Target, a cupin domain-containing protein from Bacillaceae: MDETKNIIVSKNNESYLPDAASKGAASRWLESKDLRMRVVVYPSGYEADHVCYQGHAFYIDSGNIKIKIGEEITEWNEGDGFIIPDEIPHVVFNPNQEEAKVIVVDHHG

Starting nanobody: DVQLQESGGGLVQAGGSLRLSCAASGSTSDIYKMGWWRQAPGKEREFVARIYKDGSTELADSVKGRFTISIDSAENTLALQMNRLKPEDTAVYYCFARSRPFYWGQGTQVTVSS

Backbone model:
């Protein structure tokens, strides 16, 4: 059987659209039954408008973001990767003048 | 497109019991986890209990032995039985359902008087 028939792709020339999960950010994405992979652009001064409870894997393609969990703020730079499990409340923000491009993988179940 | 409706909150004397319910409607077939979080005045929202599709449960240490979480799959109704209530259990209790996103109820107030 040809295993390549089930590959889902998103090319780098696809348009960014308003991101439903990150109001004020833009993304392009691809999605299977089990996973969603987003390329998210967090603009300068981005701040999430609510606390997120959904688990994600993050990889910082460019720029810098900060993540608040409880009282702790951590900084994540280009080349960093991290995973936030489900039901760990967090807030993403980009206080910098440069935008940040972040690969985000969401678990669907 | 899941709606959650909580009920059963109220005022209860310390040592008493309450049973919270959360009815799920809409696109419920993909829900694989449901549960409760609570928020006391001036505090961050904290985990209380969760139940998975396979029936397994997890409870916060502060409520183990006092609270029980269950689901009636025939009615898509989540329940939280709260026994031996303490004043520190006073909070707004929020139901959640996890499918692709998280869905949240609007909360129900529980007040435990001494």
């Amino acid at each position: 059987m040809d295993e390549t028939k089930n590959i889902i792709v998103s090319k780098n020339n696809e348009s960014y659209l308003p991101d439903a999960a990150s109001k004020g950010a833009a993304s392009r994405w691809l999605e299977s039954k089990d996973l969603r992979m987003r390329v998210v652009v967090y603009p300068s001064g981005y701040e999430a408008d609510h606390v997120c409870y959904q688990g994600h894997a993050f990889y910082i393609d460019s720029g810098n973001i900060k993540i608040k969990i409880g009282e702790e703020i951590t900084e994540w730079n280009e080349g960093d990767g991290f995973i936030i499990p489900d039901e760990i409340p967090h807030v993403v923000f980009n206080p910098n003048q440069e935008e940040a491009k972040v690969i985000v993988v969401d678990h669907h179940g | 497109d899941v709606q959650l409706q909580e009920s059963g909150g109220g005022l209860v004397q310390a040592g008493g019991s309450l049973r919270l319910s959360c009815a799920a409607s809409g696109s419920t077939s993909d829900i694989y986890k449901m549960g409760w979080w609570r928020q006391a005045p001036g505090k961050e929202r904290e985990f209380v209990a969760r139940i998975y599709k396979d029936g397994s449960t997890e409870l916060a240490d502060s409520v183990k032995g006092r609270f029980t979480i269950s689901i009636d799959s025939a009615e898509n109704t989540l329940a939280l039985q709260m026994n031996r209530l303490k004043p520190e259990d006073t909070a707004v209790y929020y139901c959640f359902a996890r499918s692709r996103p998280f869905y949240w109820g609007q909360g129900t107030q529980v007040t435990v008087s001494s």

The site comprised target E31, R36 and H107 on strands, and Y53, Q54, G55, E71, D86, E87, P89, H108 and G109 in loops. The nanobody faced it with all three CDRs and part of its framework. Residues are numbered sequentially along each chain, without an antibody numbering scheme. All structures and effects on binding described here came from computation, not experiment.

R100Y, in CDR3, was predicted to impair binding severely relative to the starting nanobody. The arginine had formed a salt bridge with target E31, rested against H108 and hydrogen-bonded through its backbone to Q54. The mutant could not be placed reliably. Tyrosine can lie against a histidine, but it has no positive charge to offer E31.

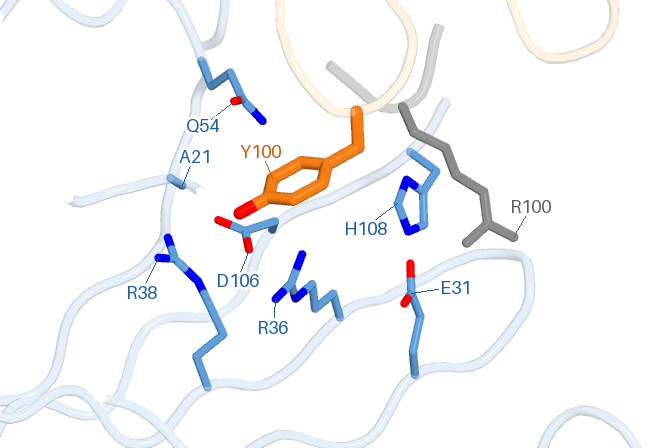
R100Y near target E31, Q54 and H108, with the old side chain gray, the new one orange and target residues blue. Here and below, any dashes link polar atoms that lie close in one sampled model; the text goes by what most predictions agree on, which may be fewer bonds.

With R100N, predicted affinity also fell steeply, and the binding mode was uncertain. Asparagine is polar but short and neutral. Since neither a ring nor an amide could stand in for arginine, the long, charged reach to target E31 probably mattered.

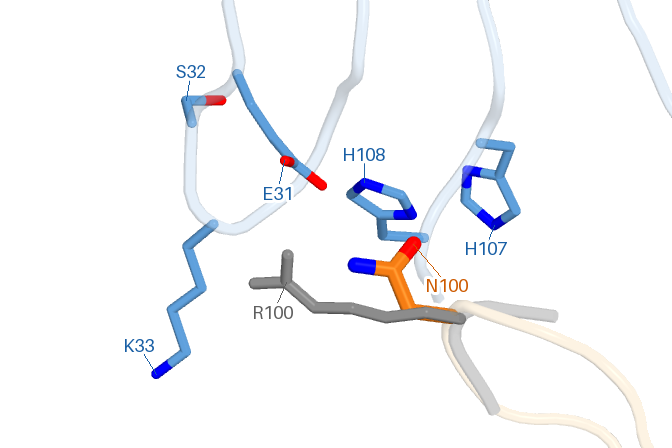
R100N, laid onto the earlier pose, near target E31, H107 and H108.

R50Y, in CDR2, caused a large drop in predicted affinity. The arginine had lain against target E87 and formed a salt bridge with it. No dependable model of the mutant complex emerged, but trading that charge partner for a rigid, neutral ring was a likely cause.

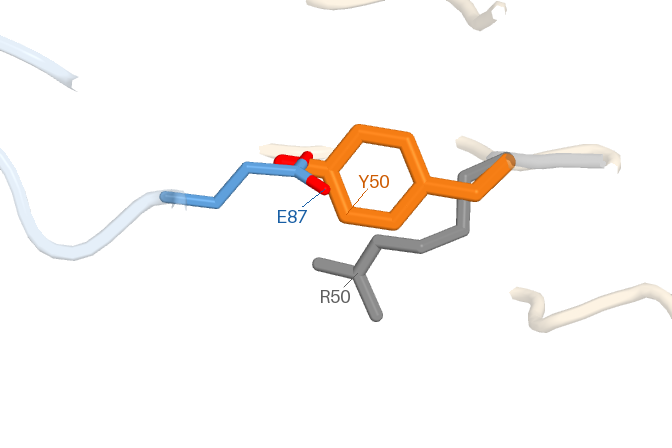
R50Y, overlaid on the earlier pose, beside target E87.

F96W, at the base of CDR3, was predicted to impair binding. The phenylalanine had also touched target E87, which was hemmed in by several binder side chains. The larger indole may have crowded this cluster, although the mutant's position was too uncertain to show it.

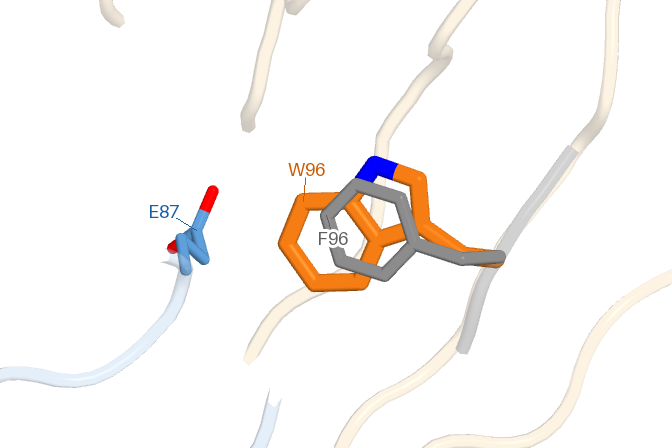
F96W beside target E87.

R98E lowered predicted affinity sharply. In the starting CDR3, R98 made a salt bridge with target D86, hydrogen-bonded to the backbone of H107 and leaned on Q54. The mutant had no convincing placement. Glutamate would be expected to repel D86 and could not replace arginine as a hydrogen-bond donor.

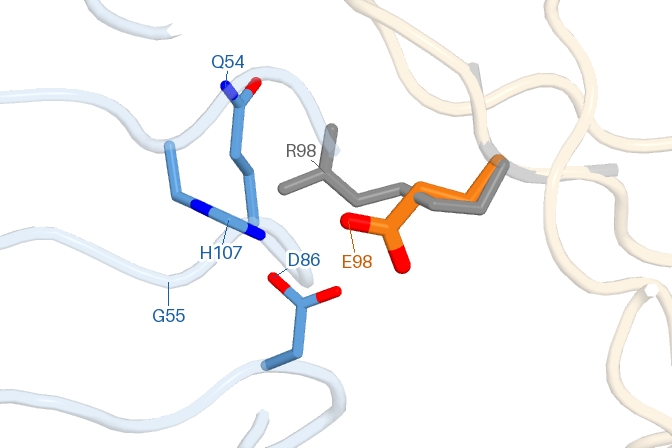
R98E, laid onto the earlier pose, near target Q54, D86 and H107.

F96L was predicted to impair binding greatly, again without a trustworthy binding mode. Leucine kept the hydrophobic character but gave up the flat ring against target E87. With both a larger and a smaller side chain disfavored, this position seemed to need the size and shape of phenylalanine.

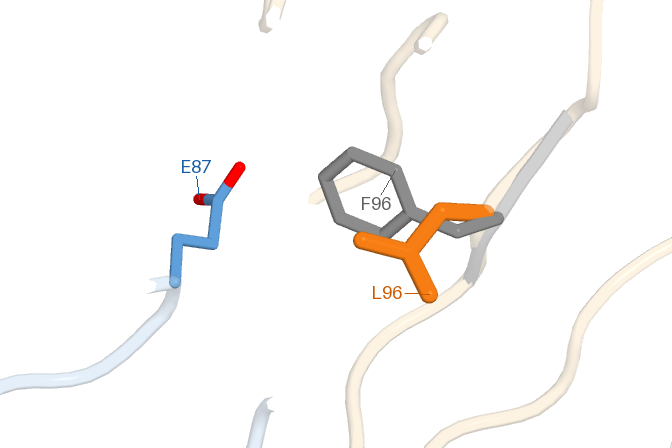
F96L, superimposed on the earlier pose, beside target E87.

For R98T, predicted affinity fell far below that of the start, and the complex was poorly defined. Threonine brings no negative charge, so repulsion alone could not account for both results at this position. The loss of arginine's links to target D86 and H107 was the more likely common cause.

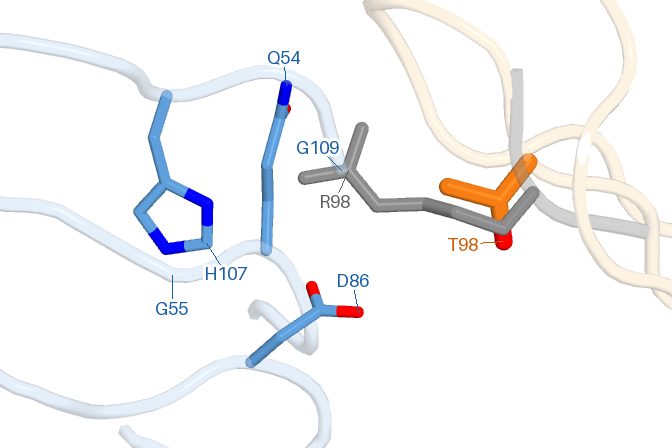
R98T near target Q54, D86 and H107.

Y32R, in CDR1, left predicted affinity essentially unchanged. The tyrosine had rested on H108 and G109 at the end of the target chain, whereas the arginine touched only G109 and formed no salt bridge. Extra positive charge thus brought no evident benefit here, and the starting nanobody remained the best design so far.

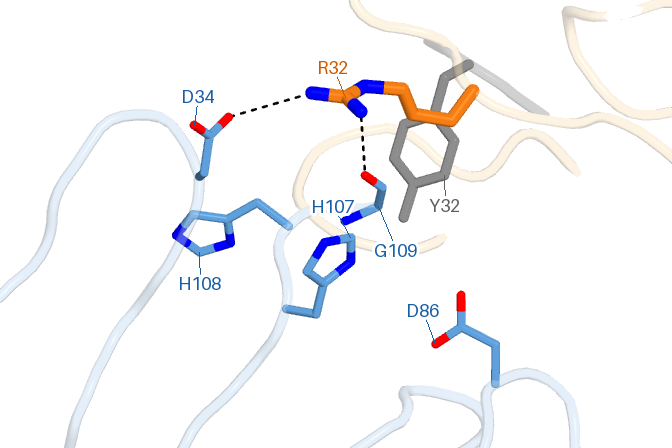
Y32R near target D86, H108 and G109.

R50K was predicted to impair binding. Lysine kept both the salt bridge and the close contact with target E87, but binder W37 lost its hydrogen bond to that glutamate. Charge alone was apparently insufficient: arginine's broad guanidinium group may have held E87 where the neighboring tryptophan could also reach it.

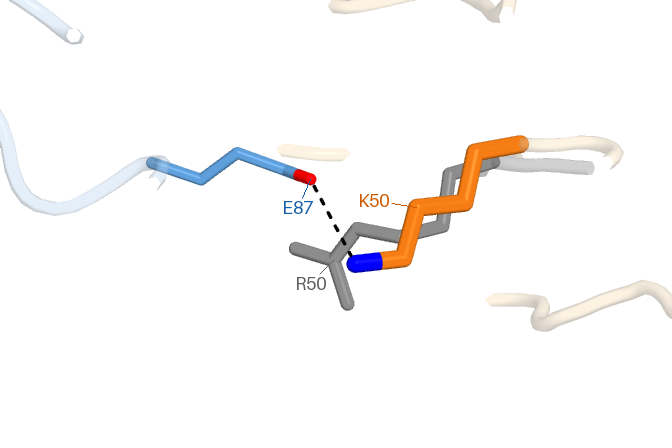
R50K beside target E87.

F102R, in CDR3, produced a steep fall in predicted affinity. The phenylalanine ring had been nestled against target Y53, Q54, D86 and E87, and the mutant could not be positioned with confidence. Despite the nearby acids, a flexible cation was probably a poor substitute for that broad aromatic surface.

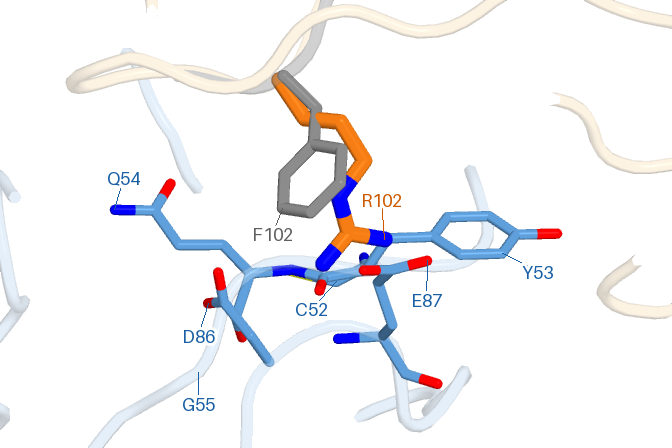
F102R, laid onto the earlier pose, near target Y53, Q54, D86 and E87.

Y32F was predicted to improve binding. The ring kept its contacts with target H108 and G109 and now touched H107 as well, while binder R98 gained a further hydrogen bond to H107. Removing the hydroxyl may have let the ring settle more closely against the target's tail. This mutant became the best design so far, and its substitution was carried forward.

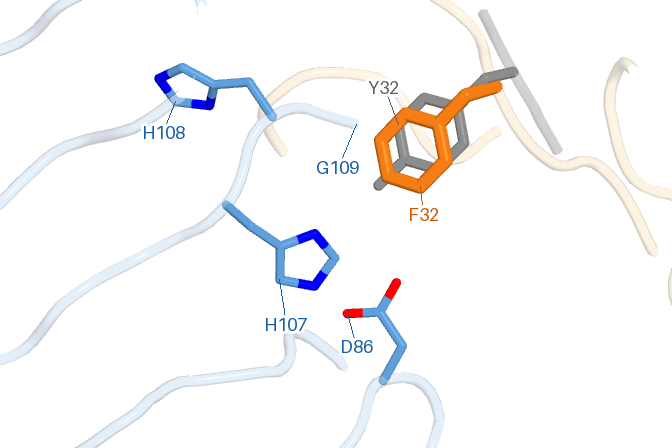
Y32F near target H107, H108 and G109.

K33M, added to Y32F, was predicted to impair binding severely. This CDR1 lysine had formed salt bridges with both target D86 and E87. Methionine is similar in length but uncharged, which suggested that the charge was the important feature, though the mutant gave no reliable structure to confirm it.

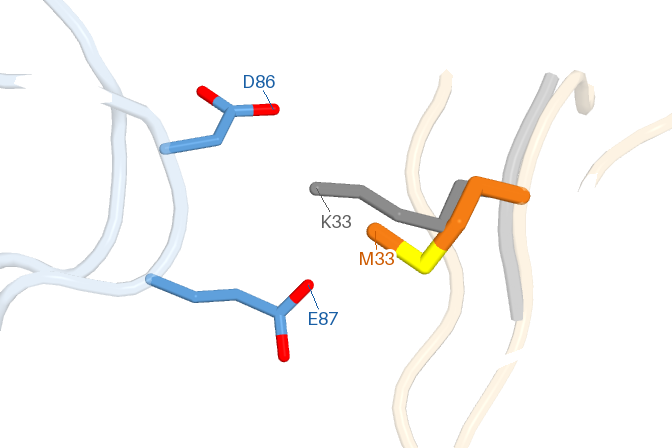
K33M, overlaid on the earlier pose, beside target D86 and E87.

F102R, this time on the Y32F background, again cut predicted affinity sharply and left the binding mode unresolved. The change in CDR1 evidently did not make up for removing the ring from target Y53 and Q54.

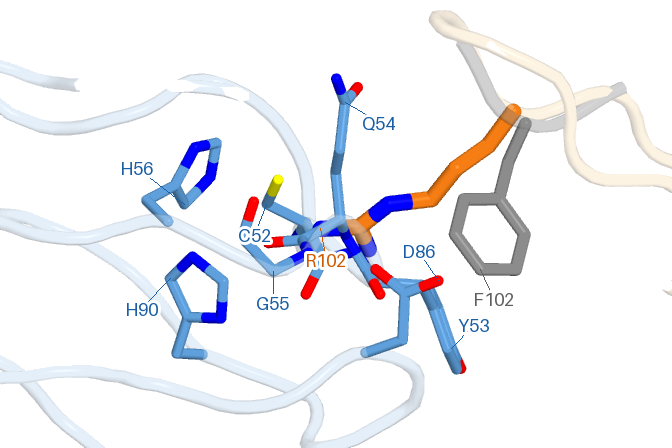
F102R on the Y32F background, laid onto the earlier pose, near target Y53, Q54 and D86.

S99G made no appreciable difference to predicted affinity. Neither serine nor glycine at this CDR3 position touched the target consistently, and any added loop flexibility seemed to matter little. The substitution was not carried forward.

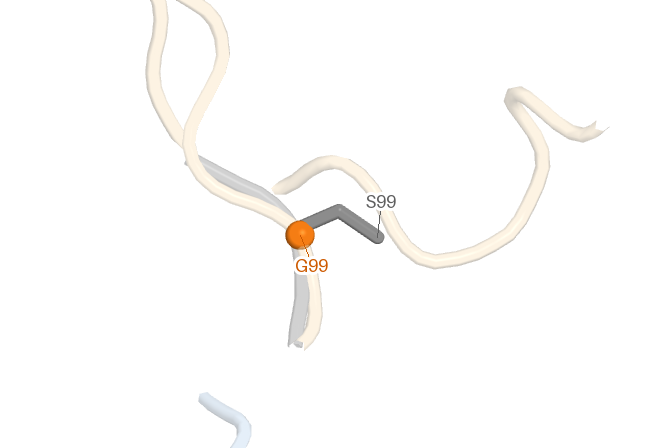
S99G, with no target residue close enough to be drawn.

R98V was predicted to impair binding heavily. On the Y32F background, the arginine had lain against target Q54 and D86, paired with the charge of D86 and hydrogen-bonded to H107. The mutant's placement was uncertain, but a short, nonpolar valine could supply none of those polar links.

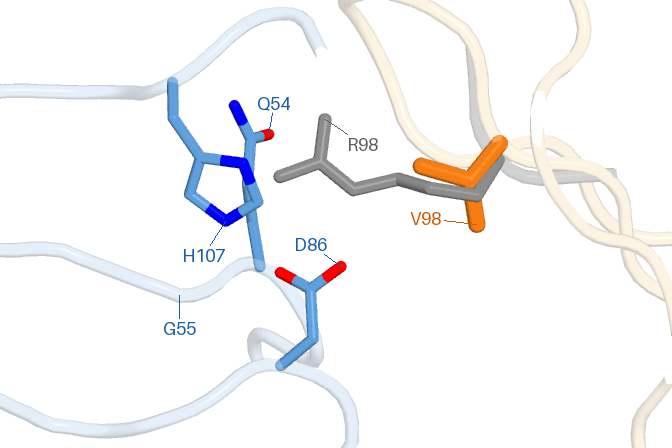
R98V, superimposed on the earlier pose, near target Q54, D86 and H107.

With P101N, predicted affinity rose above that of Y32F alone. This CDR3 proline had only grazed target Q54, whereas the asparagine hydrogen-bonded to R36. Binder F102 also gained a backbone hydrogen bond to Q54 and gave up its contact with D86, against which binder K33 now packed. Both the new amide and release from proline's backbone constraint may have helped. Y32F+P101N became the best design so far.

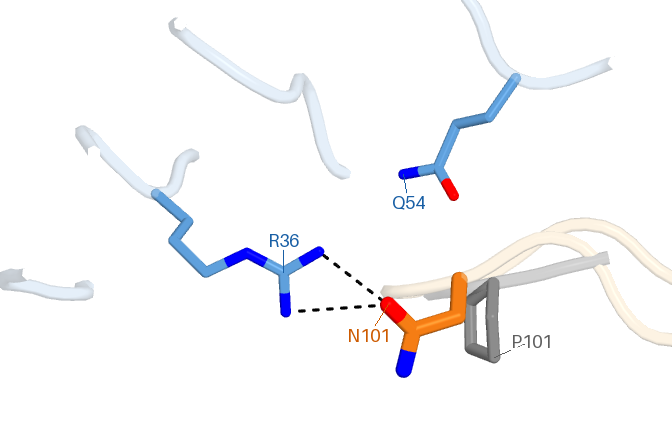
P101N near target R36 and Q54.

F102Y left predicted affinity about level with that of Y32F+P101N. Tyrosine preserved the contacts with target Y53, Q54 and E87 and added a hydrogen bond to E87. Binder K33 and F47 came to rest against that glutamate, but W37 lost its hydrogen bond to it and R50 no longer packed against it. The gains and losses may have cancelled, and the substitution was not kept.

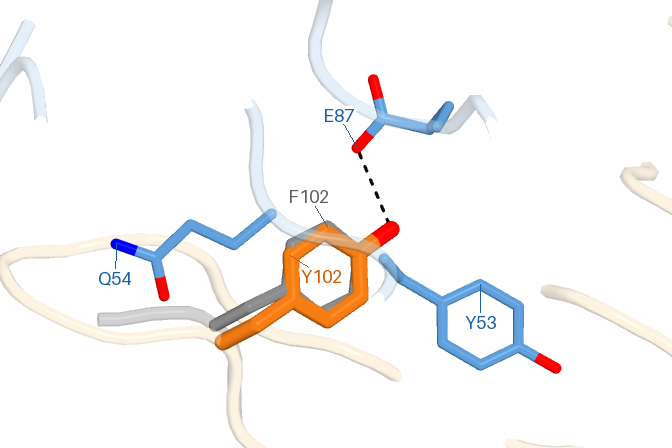
F102Y near target Y53, Q54 and E87.

The best design overall was Y32F+P101N, predicted to bind far better than the starting nanobody, with an interface modelled at moderate confidence.

Final nanobody: DVQLQESGGGLVQAGGSLRLSCAASGSTSDIFKMGWWRQAPGKEREFVARIYKDGSTELADSVKGRFTISIDSAENTLALQMNRLKPEDTAVYYCFARSRNFYWGQGTQVTVSS

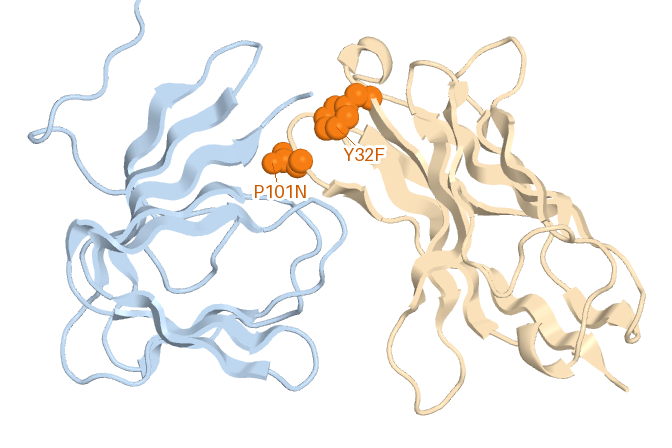
The final complex, with the target pale blue, the nanobody pale orange and the side chains changed from the start as orange spheres.

Against this target, the predictions favored positive charges matched to particular acids: binder K33 for target D86 and E87, R50 for E87, R98 for D86 and R100 for E31. They disfavored every replacement tried at these positions, even lysine at 50. Arginine added elsewhere was neutral at 32 and strongly disfavored at 102.

Around these salt bridges, the predictions favored aromatic rings: phenylalanine at 96 rather than leucine or tryptophan, phenylalanine or tyrosine at 102 against target Y53 and Q54, and phenylalanine at 32 against H107, H108 and G109. Asparagine at 101, within reach of target R36, was preferred to proline, while 99 accepted serine or glycine. Framework W37 and W104 also lay against target Y53, and binder E44 sat near the like charge of target E71, but none of these three was varied.